Mutating a nanobody against a four-helix bundle copper-binding protein

The target is a four-helix bundle copper-binding protein from Planctomycetaceae.

Target sequence: MKTLLAFCATLGLLMVTSTASAHTSPEDLAARCVGAVNGIVDRCQNAAADETQECLQKIRRLLAEGRERAARRVAADCIESATERTENCAKRINRICDECVDQLVSLGAPQLARRVNSACEDAISDLRSTLQRQKNAIRSAFGG

Starting nanobody, numbered sequentially along the chain: EVQLVESGGGLVQAGGSLRLSCVASGITIDDAFMAWYRQPPGNERDWVATIVDGSTYYADSVKGRFTVSRDNAKNTLYLQMNSLEPEDTATYYCWDFETGIWGQGTLVTVSS

All structures and outcomes here come from computation, not from experiment.

1. Q: The binder's V52, in CDR2, rests against the target's R32, and its S55 grazes the target's H23. What happens to binding with V52S+S55N?

A: Binding is predicted to improve, and this candidate becomes the reference. S52 hydrogen-bonds to the target's R32 and N55 grazes its D28, while the binder's W95 loses contact with the target's R95. A hydroxyl plausibly suits arginine's polar tip better than valine does, though neither mutation is tested alone.

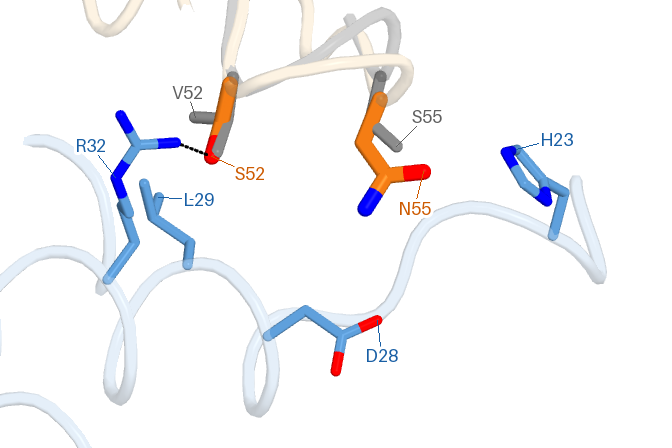
V52S+S55N near the target's H23, D28, L29 and R32, with old side chains gray, new ones orange and target residues blue. Each close-up shows one of several predicted models, with close polar atoms joined by dashes; the text follows the consensus of the predictions, so the two can differ.

2. Q: The binder's A32, in CDR1, only brushes the target's R32, to which S52 hydrogen-bonds. How would A32S+S52M change the interaction?

A: It is predicted to weaken. M52 lies against the target's D28, L29 and R32, and the binder's E98 gains a salt bridge to R32. However, the binder's hydrogen bonds from position 52 to R32 and from Y57 to L29's backbone disappear, which may outweigh those gains.

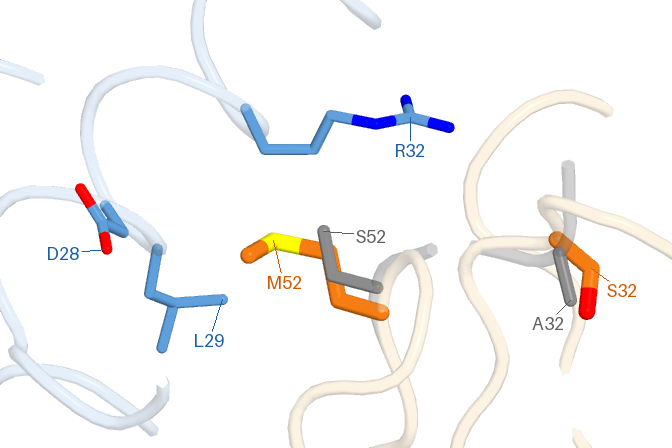
A32S+S52M with the target's D28, L29 and R32.

3. Q: The binder's F33, in CDR1, covers the target's L29, R32, C33 and A36. Its E98, in CDR3, forms a salt bridge with the target's R43 and a backbone hydrogen bond with R92. Does F33L+E98D help binding?

A: No, predicted binding is far worse, with no reliable placement on the target. Both side chains shrink, so lost coverage or lost reach could be responsible.

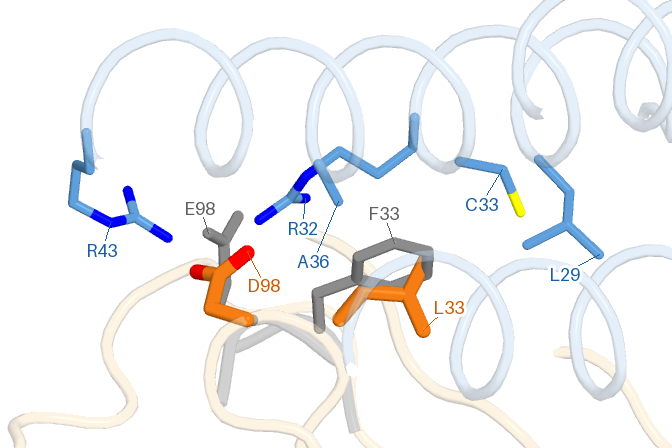
F33L+E98D overlaid on the reference pose, near the target's L29, R32, A36 and R43.

4. Q: The binder's Y57, in CDR2, contacts the target's T24, L29 and L107 and hydrogen-bonds to the backbone of S25 and L29. Would Y57L bind better or worse than the reference?

A: Far worse, by prediction, and no convincing complex emerges. Leucine is hydrophobic but lacks both the broad ring and the hydrogen-bonding group, which this patch seems to favor.

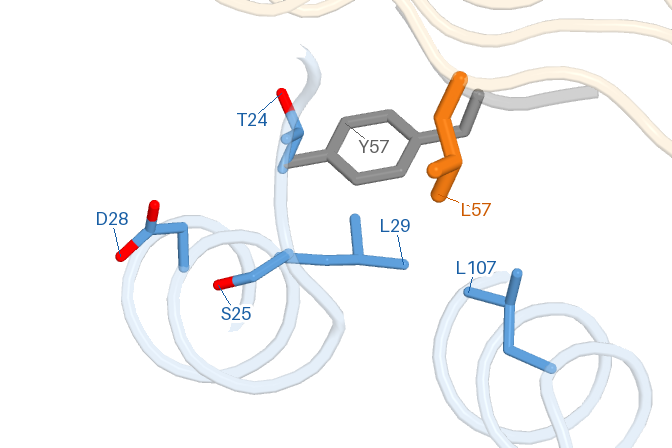
Y57L beside the target's T24, S25, L29 and L107.

5. Q: The binder's F33 and Y57 flank the target's L29, with F33 reaching its A36 and Y57 its L107. Should we worry about F33T+Y57M?

A: Yes, binding is predicted to worsen greatly, and the docking becomes uncertain. Removing both rings probably leaves this hydrophobic surface poorly covered.

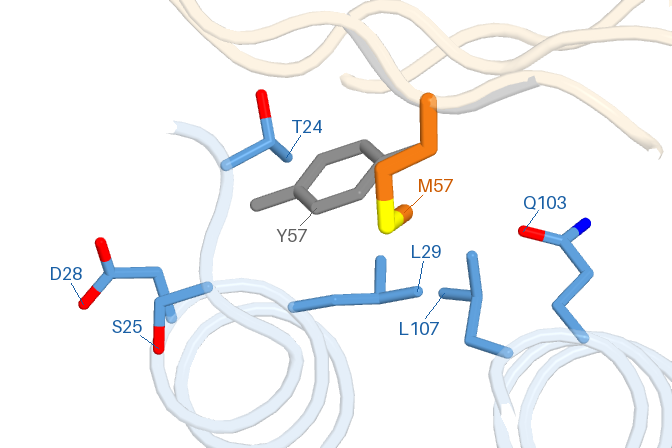
Y57M overlaid on the reference pose, near the target's T24, L29 and L107.

6. Q: What does F33Q+Y57H, replacing those same two rings around the target's L29, do to affinity?

A: It sharply reduces predicted affinity, leaving no trustworthy pose. Histidine keeps a ring, but a smaller one, and both replacements are probably too polar for this surface.

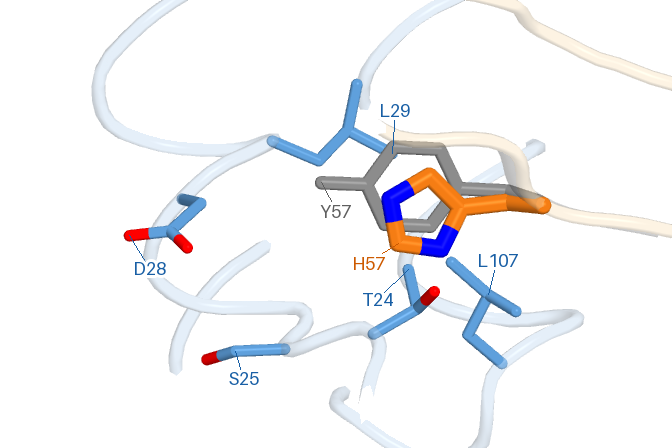
Y57H overlaid on the reference pose, near the target's S25, L29 and L107.

7. Q: What happens to binding when Y57I replaces the tyrosine that touches the target's T24, S25, L29 and L107?

A: Predicted binding deteriorates. I57 contacts the target's T24, S25, P26 and L107, the binder's T56 gains a backbone hydrogen bond with T24, and its W95 regains the target's R95. Losing L29 and the tyrosine's hydrogen bonds likely costs more. The contacts do not explain why isoleucine fares less badly than leucine.

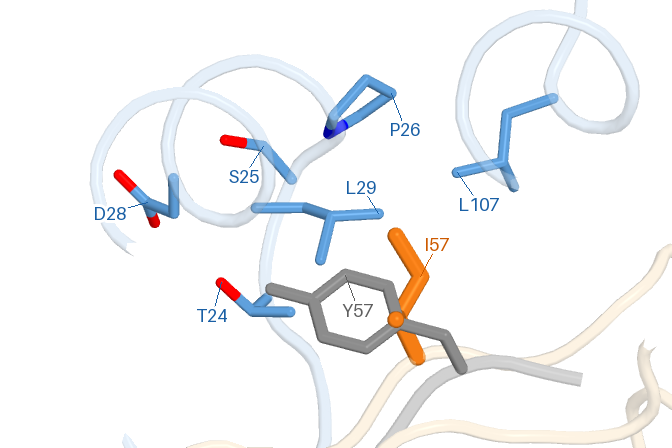
Y57I with the target's T24, S25, P26, L29 and L107.

8. Q: The binder's T56, in CDR2, skims the target's T24, while its E98 pairs with the target's R43. How would T56P+E98Q change the interaction?

A: It is expected to weaken greatly, and no dependable pose is found. Glutamine removes the salt bridge's negative charge and proline constrains the backbone; either could be the cause.

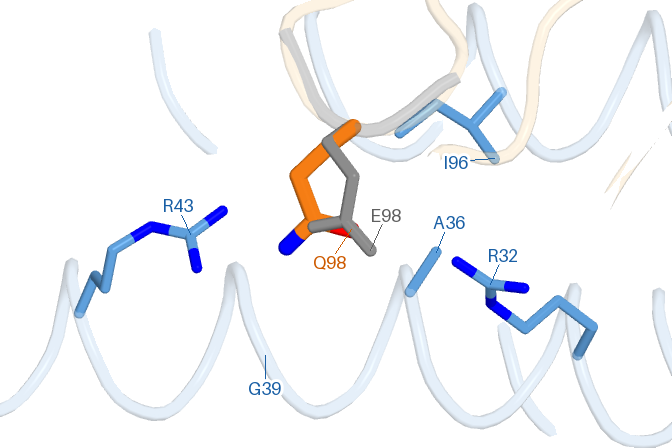
E98Q overlaid on the reference pose, near the target's R32, A36 and R43.

9. Q: The binder's T50, in CDR2, hydrogen-bonds to the target's Q103, and its Y57 lies on the target's T24, L29 and L107. Does T50L+Y57L improve binding?

A: No, computed binding falls steeply, without a credible complex. Y57L does this alone, so we learn little about T50L, although leucine cannot supply threonine's hydrogen bond.

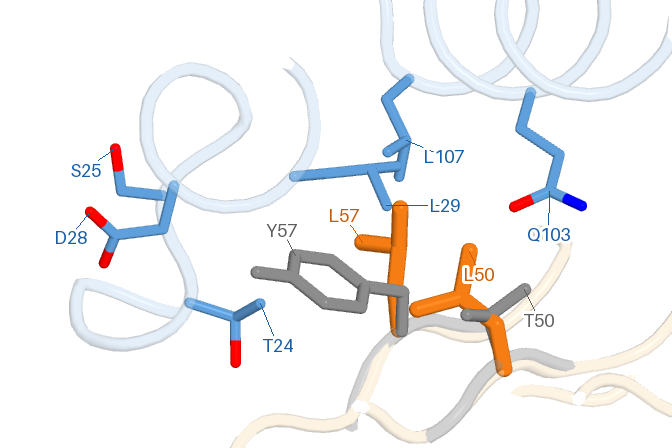
T50L+Y57L overlaid on the reference pose, near the target's L29, Q103 and L107.

10. Q: In the binder's CDR1, T28 makes no consistent contact and A32 brushes the target's R32. Would T28D+A32S bind better or worse than the reference?

A: Worse, in the prediction. The new residues touch no more than the old ones, and the binder's E98 gains a salt bridge to the target's R32, so the contacts do not explain the decline. A32S, shared with candidate 2, is a suspect but is never tested alone.

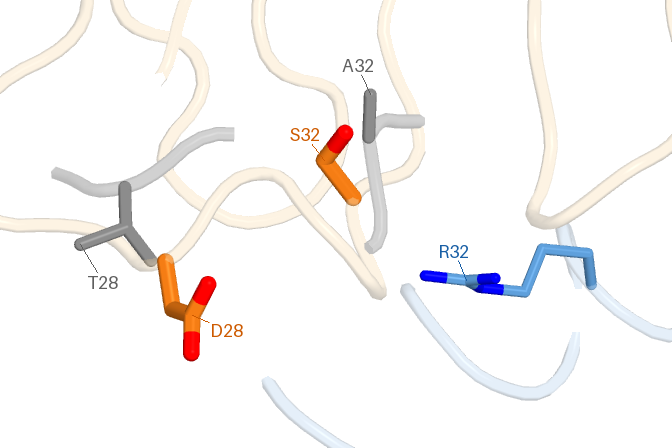
T28D+A32S with the target's R32.

11. Q: The binder's F33 spans the target's L29, R32, C33 and A36, and its G100, in CDR3, grazes the target's R95. Is F33L+G100Q cause for concern?

A: Yes, predicted binding is much poorer, and the binder has no clear placement. Leucine may underfill the phenylalanine's site, or the loop may need its glycine.

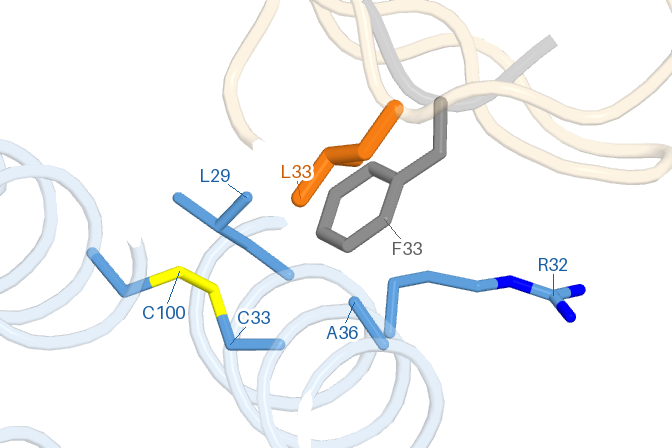
F33L beside the target's L29, R32, C33, A36 and C100.

12. Q: The binder's D53, in CDR2, lightly touches the target's R32, as its G100 does the target's R95. What does D53G+G100Q do to affinity?

A: Modelled affinity drops greatly, with no reliable pose. Such faint contacts explain little, and a change in either loop's shape may matter more.

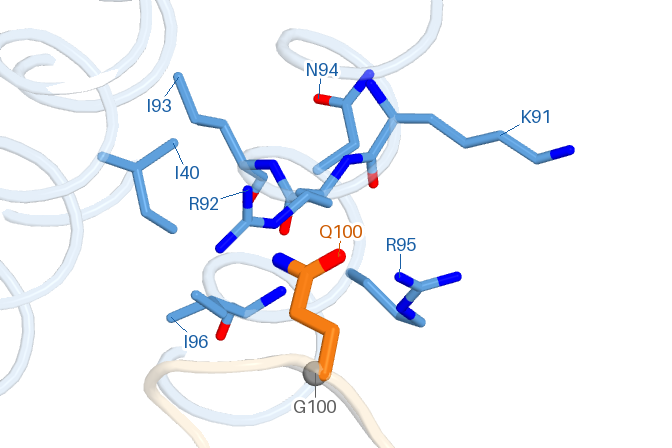
G100Q overlaid on the reference pose, near the target's R92, R95 and I96.

13. Q: The binder's S52 hydrogen-bonds to the target's R32, and its F97, in CDR3, rests on the target's C100. What happens to binding with S52D+F97L?

A: Predicted binding stays about level, so the reference stands. D52 forms a salt bridge with the target's R32, and L97 contacts its R32, C33, A36 and I96. The binder's F33 trades the target's A36 for Q103, Y37 and W102 gain contacts with the target's E99, and Y57 loses its hydrogen bond to L29. Gains and losses appear to cancel.

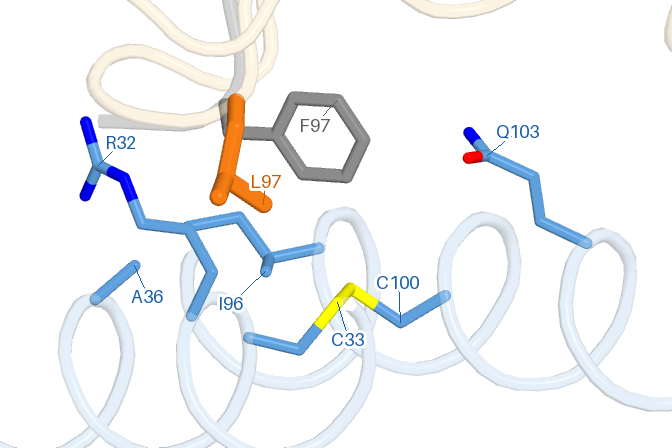
F97L among the target's R32, C33, A36, I96 and C100.

14. Q: The binder's Y57 touches the target's T24, S25, L29 and L107, and its W95, at the base of CDR3, lies against the target's I96 and E99. How would Y57W+W95H change the interaction?

A: It is predicted to strengthen, making this the new reference. W57 adds the target's D28 to its contacts and keeps the hydrogen bond to S25, though not the one to L29. H95 hydrogen-bonds to the target's E99, while the binder's D31 and Y37 lose their bonds to R32 and E99, respectively. A broader ring and a polar partner for glutamate may both help, but their effects cannot be separated.

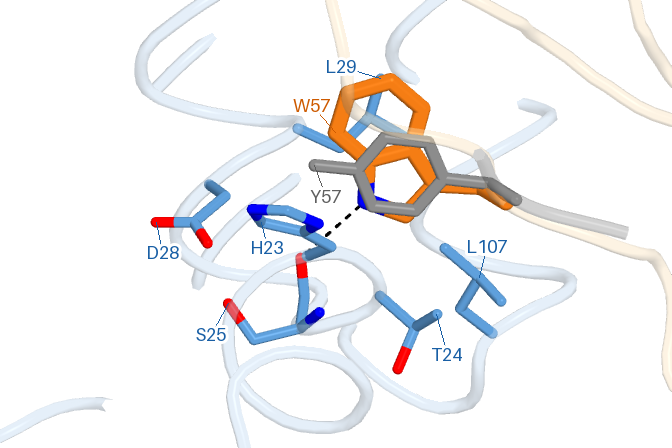
Y57W with the target's T24, S25, D28, L29 and L107.

15. Q: The binder's G54, in CDR2, skims the target's H23, and its E98 pairs with the target's R43. Does G54R+E98R improve binding?

A: No, binding is predicted to be far worse, with no convincing pose. R98 would bring positive charge toward the target's arginines, a likely repulsion, though replacing the glycine may also hurt.

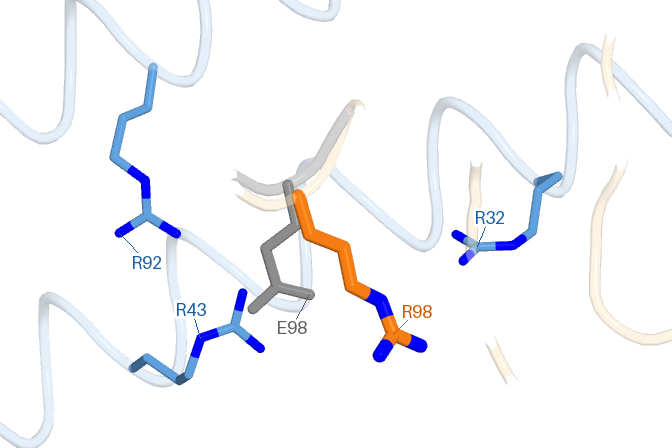
E98R overlaid on the reference pose, near the target's R32, R43 and R92.

16. Q: The binder's F33 now covers the target's L29, R32, C33, A36 and C100, and its T56 brushes the target's H23 and T24. Would F33K+T56N bind better or worse than the reference?

A: Much worse, as modelled, and its placement is uncertain. Lysine probably fits poorly on a largely hydrophobic patch beside an arginine. The share due to T56N is unknown.

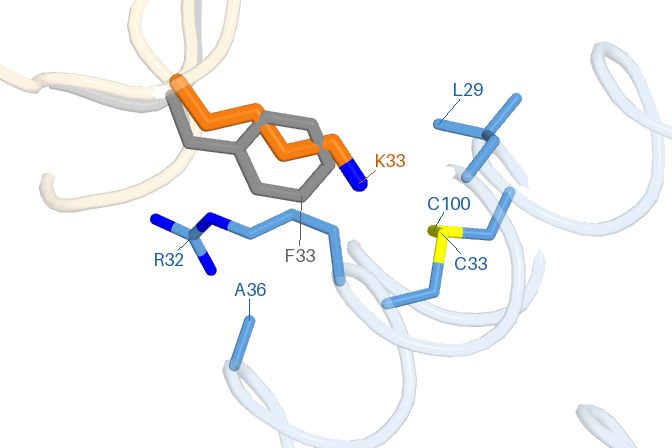
F33K overlaid on the reference pose, near the target's L29, R32, C33 and A36.

17. Q: The binder's F97 now only grazes the target's I96, E99, C100 and Q103. Should we worry about F97I?

A: No, it is predicted to enhance binding and becomes the reference. I97 sits against the target's I96 and makes a backbone hydrogen bond with its R95. The smaller, branched side chain may let CDR3 settle more snugly against the helix.

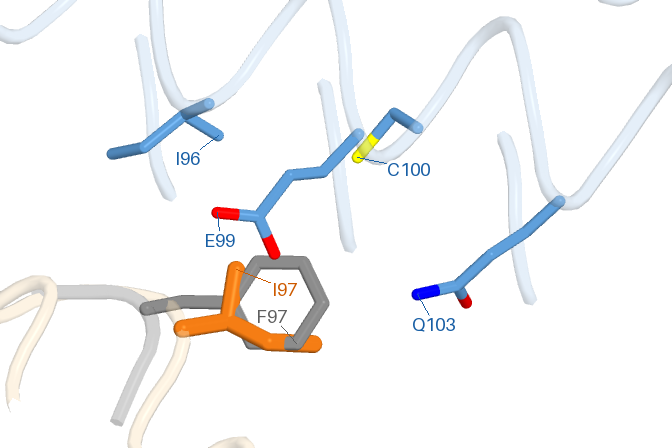
F97I with the target's I96, E99, C100 and Q103.

18. Q: The binder's G100 makes only slight contact with the target's R95. What does G100K do to affinity?

A: It greatly reduces predicted affinity, and no dependable complex forms. Both G100Q candidates also fare badly, suggesting that the loop needs glycine's small size or backbone freedom. Lysine may add repulsion from the target's R95.

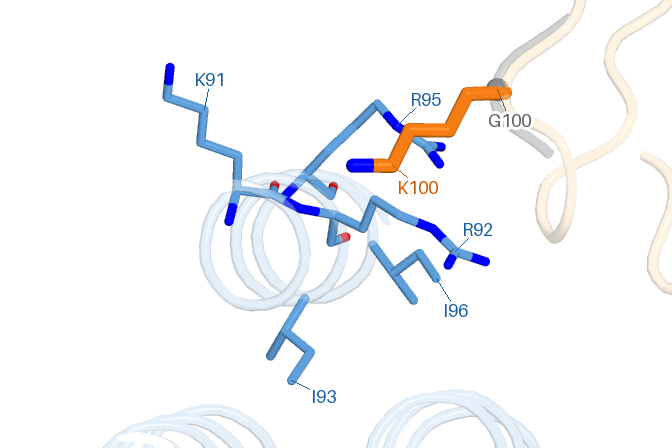
G100K overlaid on the reference pose, near the target's R92, R95 and I96.

The best design is candidate 17, carrying V52S+S55N+Y57W+W95H+F97I. It has a confidently modelled interface and is predicted to bind far better than the starting nanobody.

Its sequence: EVQLVESGGGLVQAGGSLRLSCVASGITIDDAFMAWYRQPPGNERDWVATISDGNTWYADSVKGRFTVSRDNAKNTLYLQMNSLEPEDTATYYCHDIETGIWGQGTLVTVSS

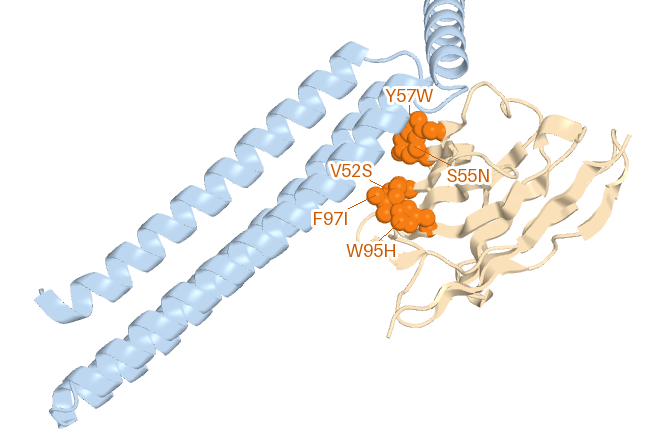
The final complex, with the target pale blue, the binder pale orange and the mutated side chains as orange spheres.

What does this target want from a binder? The predictions favor large aromatic side chains around the target's L29: F33 on the patch running to A36 and C100, and tryptophan or tyrosine at 57, reaching L107 and hydrogen-bonding to the T24–S25 loop. At 97, they favor a compact hydrophobic isoleucine against the target's I96.

Polar partners complete the modelled interface. The binder's S52 and E98 engage the target's R32, H95 meets its E99, and Y37 and T50 hydrogen-bond to its Q103. The framework's W47, never varied, covers the target's Q103, S106 and L107.

The predictions argue against aliphatic residues at binder position 57 and long side chains in place of G100. They also disfavor replacing F33, E98 or A32, although those positions change only alongside other mutations.